The target is a DUF3127 domain-containing protein from Bacteroidota, or possibly one domain of it.

Target sequence: MQMEARISQIMDEQVISDRFRKREFVVQTKEQYPQTLCFEFTQDKTGVLDSYTGGQEVVIEFNVRGREWTPPQGGATRYYTTLQAWKMSPLAQSASSAPPTDLPPAGQPFAPSGADNSVLDDDLPF

Starting minibinder sequence: SNALFDALGISPAEMERVFLLIESEGRAEALARYRRAMREGRAREAFRIAADYLAGNGYSFYMIDAMDEVLRANQ

A model of the two together, with the target as the first chain:
Amino acid sequence: MQMEARISQIMDEQVISDRFRKREFVVQTKEQYPQTLCFEFTQDKTGVLDSYTGGQEVVIEFNVRGREWTPPQGGATRYYTTLQAWKMSPLAQSASSAPPTDLPPAGQPFAPSGADNSVLDDDLPF
Amino acid sequence: SNALFDALGISPAEMERVFLLIESEGRAEALARYRRAMREGRAREAFRIAADYLAGNGYSFYMIDAMDEVLRANQ
């Protein structure tokens, strides 16, 4: 399954062992009545979230997983649903929303555009 | 013996982290039962206590499924 959403929060990774890890993230759906959904990446996929931040719009590819559990001593059966993400990518508008020639040379991109020292050297410490 | 924990790939000590990660009423009691079973050499009972705790809280379907598979394969 696939949906477009905006990331609102990325949780800390939960590490049980080298083999069992999970990382949750919360999103808002892009619809008239937005829904708040919690997705998870597991195992070797938790690193996907390292390149994302809150506020970013994304396309999430995921499985809807469910299970039931009945207490061994009796009682009502419980139902659990999980949104398990297996891939995520930036929404196209966040990657290239406008041609470079449309952009004013404003703010602080890596380099202020313009030919006046158009390649401003990083003053990053090396 | 710890054959079930070996098959899962998680040590009994690593499994204790699972109890600590899942905030739930009954955590302290479940963890105490787990530790007692381990101290008394009842590793299969301890494994089942952990599996029931995860399943009863719906935590990490991946791990719940792995534990269920280990229990079935070692029946």

All structures and mutation effects described here are computed predictions, not measurements.

Problem: Binder Glu14 in helix 2 grazes the target's Ile16 and Ser17, and loop residue Gly58 grazes its Tyr80. What do Glu14 to Asp and Gly58 to Ser do?

Solution: Predicted affinity falls sharply, and no reliable complex emerges. Such light contacts explain little, though the loop may need glycine's flexibility.

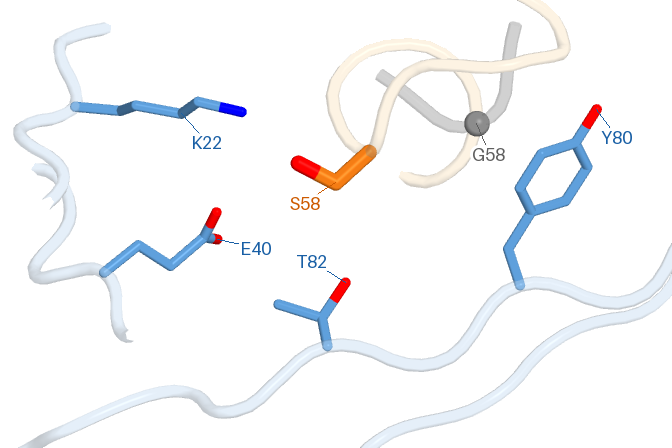
Gly58 to Ser near target Tyr80, with the old side chain gray, the new one orange and target residues blue. Throughout, dashed lines are the polar contacts of just the one model drawn; a bond that most other predictions lack is treated as absent in the text.

Problem: In helix 1, binder Leu8 lies against target Phe20 and hydrogen-bonds through backbone to target Arg19. Asn57 in helix 4 brushes target Tyr80. What follows from Leu8 to Glu with Asn57 to Gly?

Solution: Predicted affinity drops steeply, leaving the binding mode uncertain. A charge may suit Phe20 poorly, or glycine may loosen the helix.

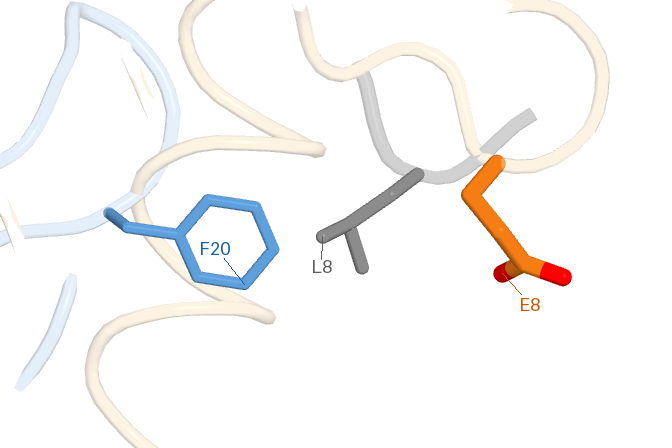
Leu8 to Glu beside target Phe20.

Problem: In helix 5, binder Phe61 rests on the target's Arg65, Gly66, Arg67, Tyr80 and Thr82, Tyr62 meets its Phe20 and Gln43, and Val70 has no stable contact. How does a mutant with Phe61 to Ile, Tyr62 to Asp and Val70 to Ala fare?

Solution: It shows a large fall in predicted affinity and cannot be placed confidently. Branched isoleucine may fit the strands poorly, but no mutation is isolated.

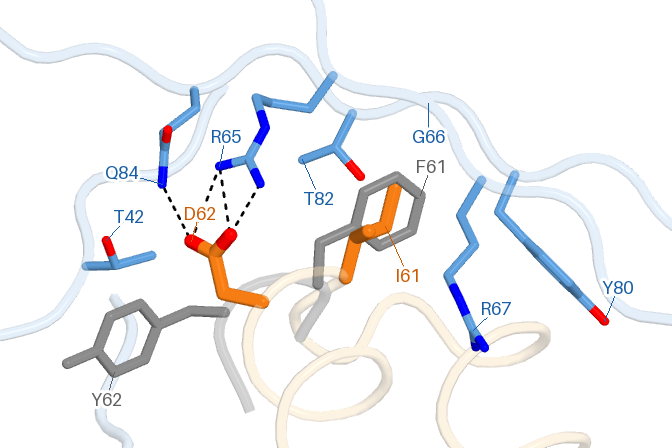
Phe61 to Ile and Tyr62 to Asp near target Arg65, Arg67 and Tyr80.

Problem: Binder Ala55 in helix 4 sits against target Trp69. What happens with Ala55 to Leu plus Phe61 to Met, on the patch around target Gly66?

Solution: Predicted affinity falls a long way, with no dependable pose. Leucine may be too bulky beside Trp69, or methionine may replace the ring poorly.

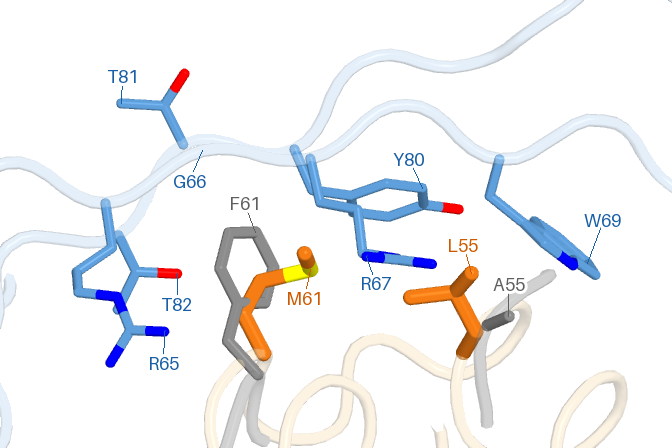
Phe61 to Met and Ala55 to Leu by target Arg67, Trp69 and Tyr80.

Problem: Binder Asp52 in helix 4 only skims the target's Trp69 and Pro72. What if Asp52 to Phe accompanies Phe61 to Met?

Solution: Predicted affinity rises, and this mutant becomes the best design so far. Phe52 lies against target Pro72, a favorable kind of ring pairing, while Met61 keeps the old contacts and adds target Thr81. Methionine is tolerated here, which casts suspicion on Leu55 in the previous mutant.

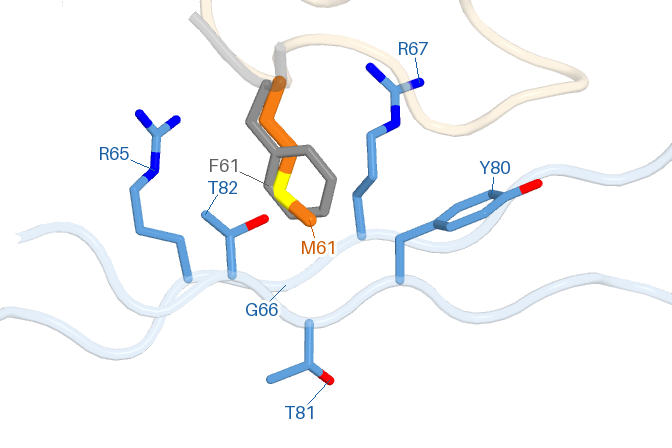
Phe61 to Met among target Arg65, Gly66, Arg67, Tyr80, Thr81 and Thr82.

Problem: Binder Ala28 in helix 3 makes no lasting contact, while Ile64 in helix 5 leans on target Arg67. What do Ala28 to Arg and Ile64 to Asp bring?

Solution: They bring a steep fall in predicted affinity and no credible pose. Aspartate could pair with arginine, but losing nonpolar packing along that side chain may cost more.

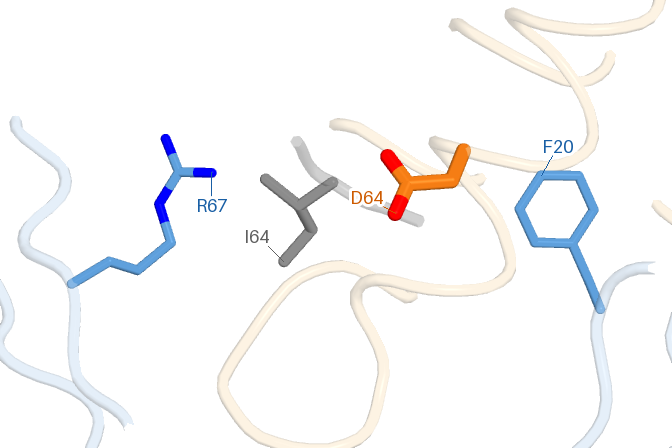
Ile64 to Asp near target Phe20 and Arg67.

Problem: Binder Met63 in helix 5 covers the target's Ile16 and Phe20, and Leu8 also touches Phe20. What is the effect of Leu8 to Gln with Met63 to Gln?

Solution: Predicted affinity falls heavily, and the placement is unreliable. Polar amides probably cover this hydrophobic patch poorly.

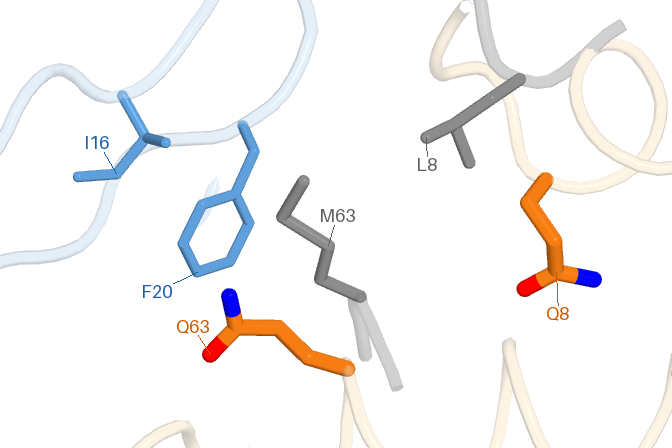
Met63 to Gln and Leu8 to Gln by target Ile16 and Phe20.

Problem: Binder Leu21 in helix 2 touches target Gln14, Leu54 in helix 4 has no regular partner, and Tyr62 meets target Phe20 and Gln43. How do Leu21 to Phe, Leu54 to Val and Tyr62 to Asp perform?

Solution: Predicted affinity rises, giving a new best design so far. Phe21 reaches target Ile16 as well as Gln14, and Val54 makes no steady contact. Asp62 hydrogen-bonds to target Gln43 and forms a salt bridge with target Arg65, while binder Tyr59 gains a backbone hydrogen bond to target Lys22. Broader packing and charge pairing may both help, and Asp62 alone seems unlikely to explain the earlier Ile61 mutant's loss.

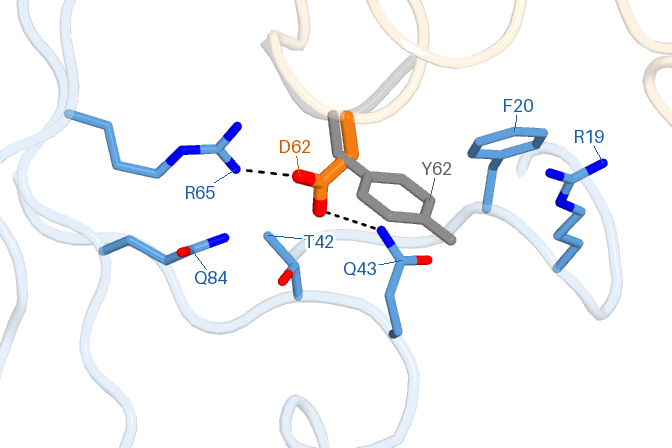
Tyr62 to Asp near target Phe20, Gln43 and Arg65.

Problem: Binder Leu8 adjoins the target's Arg19 and Phe20, and Phe21 covers its Gln14 and Ile16. What comes of Leu8 to Phe with Phe21 to Arg?

Solution: Predicted affinity plunges, with no trustworthy arrangement. Arginine may be a poor cover for Ile16, or a ring may crowd position 8.

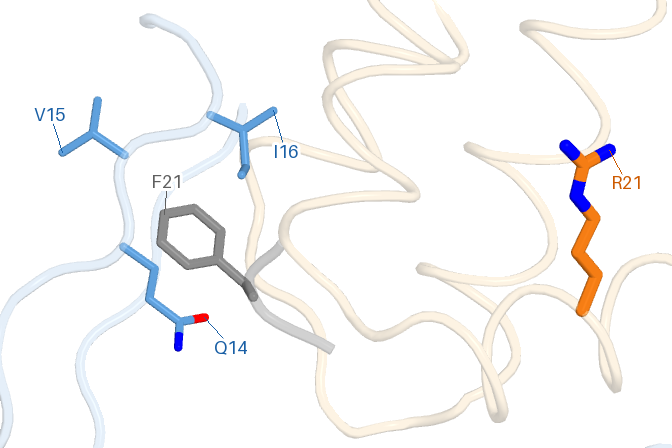
Phe21 to Arg by target Gln14, Val15 and Ile16.

Problem: Binder Tyr59, in the loop before helix 5, packs and hydrogen-bonds with the target's Gln14 and Lys22. Met61 spans the patch around target Gly66, and Asp62 engages target Gln43 and Arg65. What about Tyr59 to Gln, Met61 to Tyr and Asp62 to Tyr?

Solution: Predicted affinity falls greatly. Gln59 only hydrogen-bonds to target Lys22, and Tyr61 has no stable contact. Tyr62 hydrogen-bonds to the target's Gln43 and the backbone of its Arg19 and Arg21, and lies against its Phe20, Thr42 and Gln43. These gains apparently cannot replace the lost packing and salt bridge.

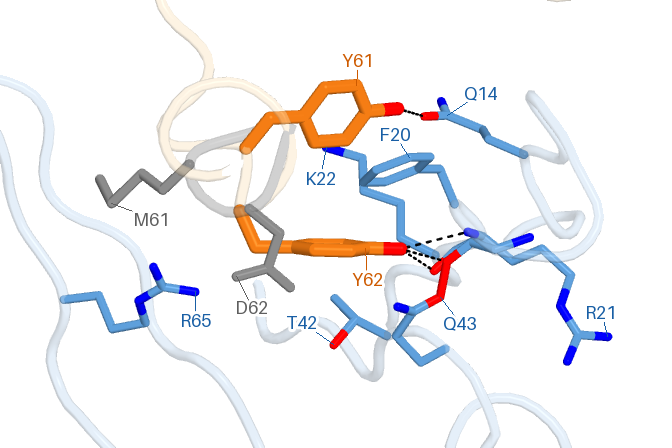
Asp62 to Tyr and Met61 to Tyr with target Arg19, Phe20, Gln43 and Arg65.

Problem: In helix 2, binder Glu14 touches target Ser17, and Arg17 rests on target Ile16 and hydrogen-bonds to its backbone. What do Glu14 to Arg and Arg17 to Lys change?

Solution: Predicted affinity holds about level, and the mutant is not kept. Arg14 takes over the Ile16 hydrogen bond and touches target Ile16 and Ser17. Lys17 stays against Ile16 and bonds to the backbone of target Val15, while binder Val18 loses Ile16. The exchanges seem to balance.

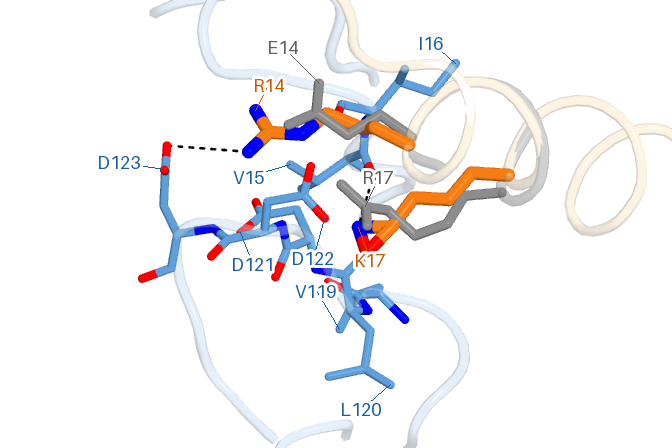
Arg17 to Lys and Glu14 to Arg near target Val15 and Ile16.

Problem: Binder Ala55 touches target Trp69, Met61 lies across the strands, and Asp65 in helix 5 pairs with target Arg65. How does Ala55 to Lys with Met61 to Leu and Asp65 to Asn fare?

Solution: Predicted affinity falls far, and no convincing complex forms. Removing an acid and adding a base probably suits this arginine-rich face poorly, and position 55 may again be crowded.

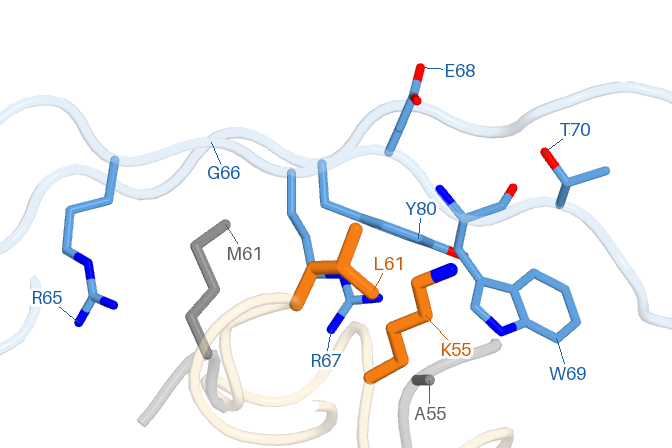
Met61 to Leu and Ala55 to Lys near target Arg65, Arg67 and Trp69.

Problem: Binder Asn57 brushes target Tyr80, Tyr59 holds target Gln14 and Lys22, and Asp62 engages target Gln43 and Arg65. What follows from Asn57 to Leu, Tyr59 to Leu and Asp62 to Trp?

Solution: There is a large drop in predicted affinity, and the pose is uncertain. Losing side chains that supply hydrogen bonds and a salt bridge is a plausible cause.

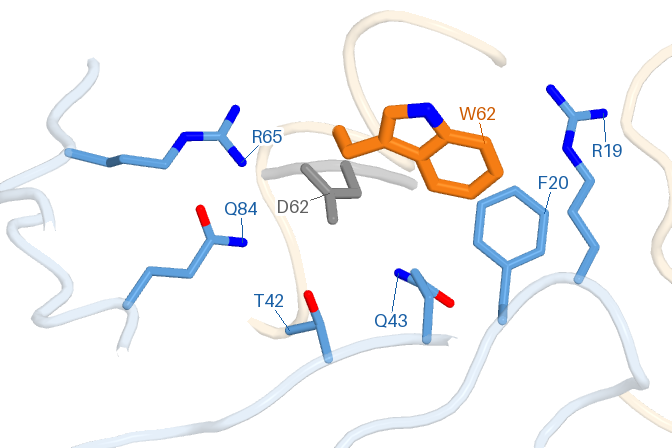
Asp62 to Trp near target Phe20, Gln43 and Arg65.

Problem: Binder Phe52 rests on target Pro72, and Asp62 pairs with target Arg65. What do Phe52 to Met and Asp62 to Ser do?

Solution: Predicted affinity sinks sharply, without a dependable pose. Serine offers neither aspartate's charge nor the original tyrosine's packing, and methionine may cover proline less well.

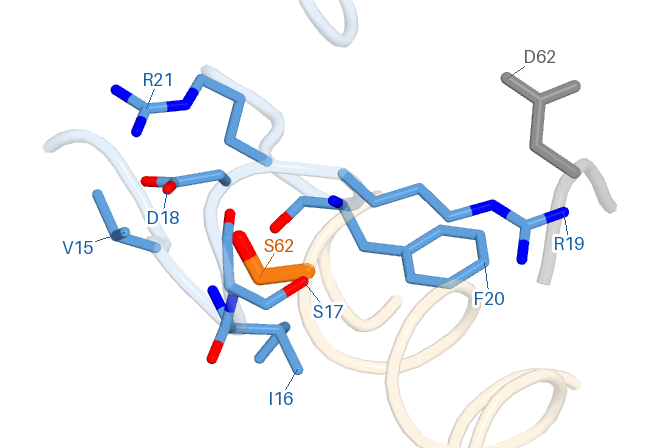
Asp62 to Ser, shown with target Ile16, Arg19 and Phe20.

Problem: Binder Ala7 in helix 1 grazes target Arg19, Asn57 grazes target Tyr80, and Met61 covers the patch around target Gly66. What results from Ala7 to Gln, Asn57 to Trp and Met61 to Gln?

Solution: A steep fall in predicted affinity leaves the placement unresolved. Glutamine approaches methionine's length but may be too polar here, and tryptophan may not fit.

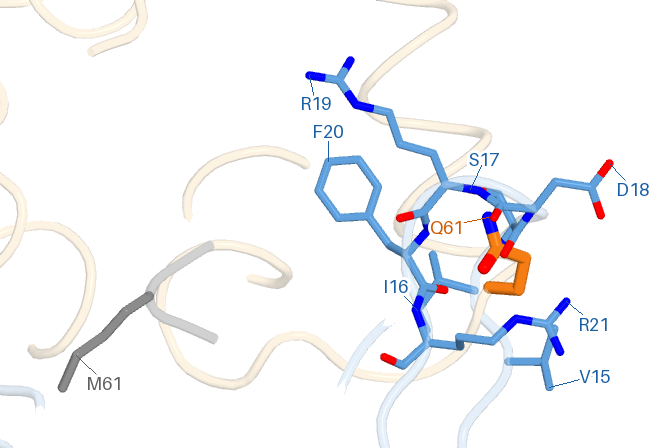
Met61 to Gln, shown with target Ile16, Arg19 and Phe20.

Problem: Neither binder Ala13 in helix 2 nor Ala51 in helix 4 touches the target consistently. What happens with Ala13 to Glu and Ala51 to Tyr?

Solution: Predicted affinity rises, and both mutations are kept. Tyr51 hydrogen-bonds to target Trp69, while Glu13 finds no steady partner. Binder Ala55 gains a backbone hydrogen bond to target Tyr80, and Leu8 loses its packing on target Phe20. Tyrosine's reach is the likelier contributor, though it is not tested alone.

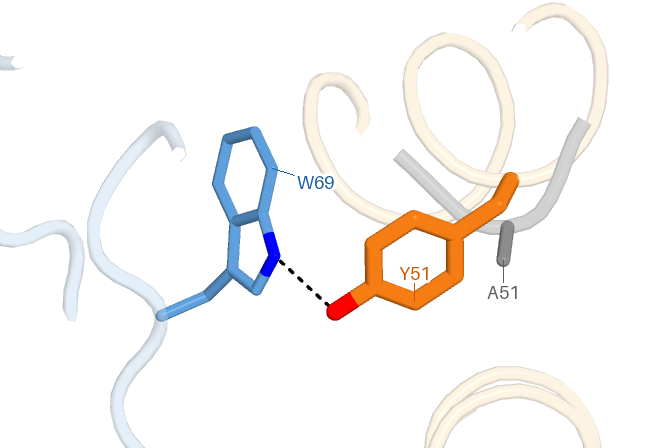
Ala51 to Tyr beside target Trp69.

This mutant is the best design overall, with a confidently modelled interface and predicted affinity far above the start. It carries Ala13 to Glu, Leu21 to Phe, Ala51 to Tyr, Asp52 to Phe, Leu54 to Val, Phe61 to Met and Tyr62 to Asp.

Final sequence: SNALFDALGISPEEMERVFLFIESEGRAEALARYRRAMREGRAREAFRIAYFYVAGNGYSMDMIDAMDEVLRANQ

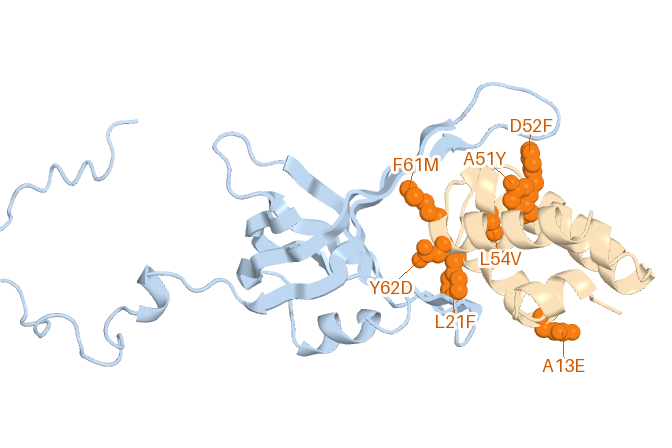
The final complex, with the target pale blue, the binder pale orange and mutated side chains as orange spheres.

The predictions favor nonpolar cover for the target's Ile16 and Phe20, supplied by binder Ile10, Val18, Phe21, Met63 and Ala66. Across the target's strands, they favor binder Met61 and Ile64 against Arg67 and Tyr80, with acids at binder positions 62, 65 and 68 meeting target Arg65 and Arg67. Binder Tyr59 packs and hydrogen-bonds at target Gln14 and Lys22, and aromatic residues at 51 and 52 reach target Trp69 and Pro72. Small Ala55 and Gly56 make backbone hydrogen bonds to target Tyr80.

The predictions disfavor bulk at binder position 55, polar replacements at 21, 61, 63 and 64, and loss of Leu8, Tyr59 or the acids facing the arginines. Because every mutant combines mutations, these single-position preferences remain inferences.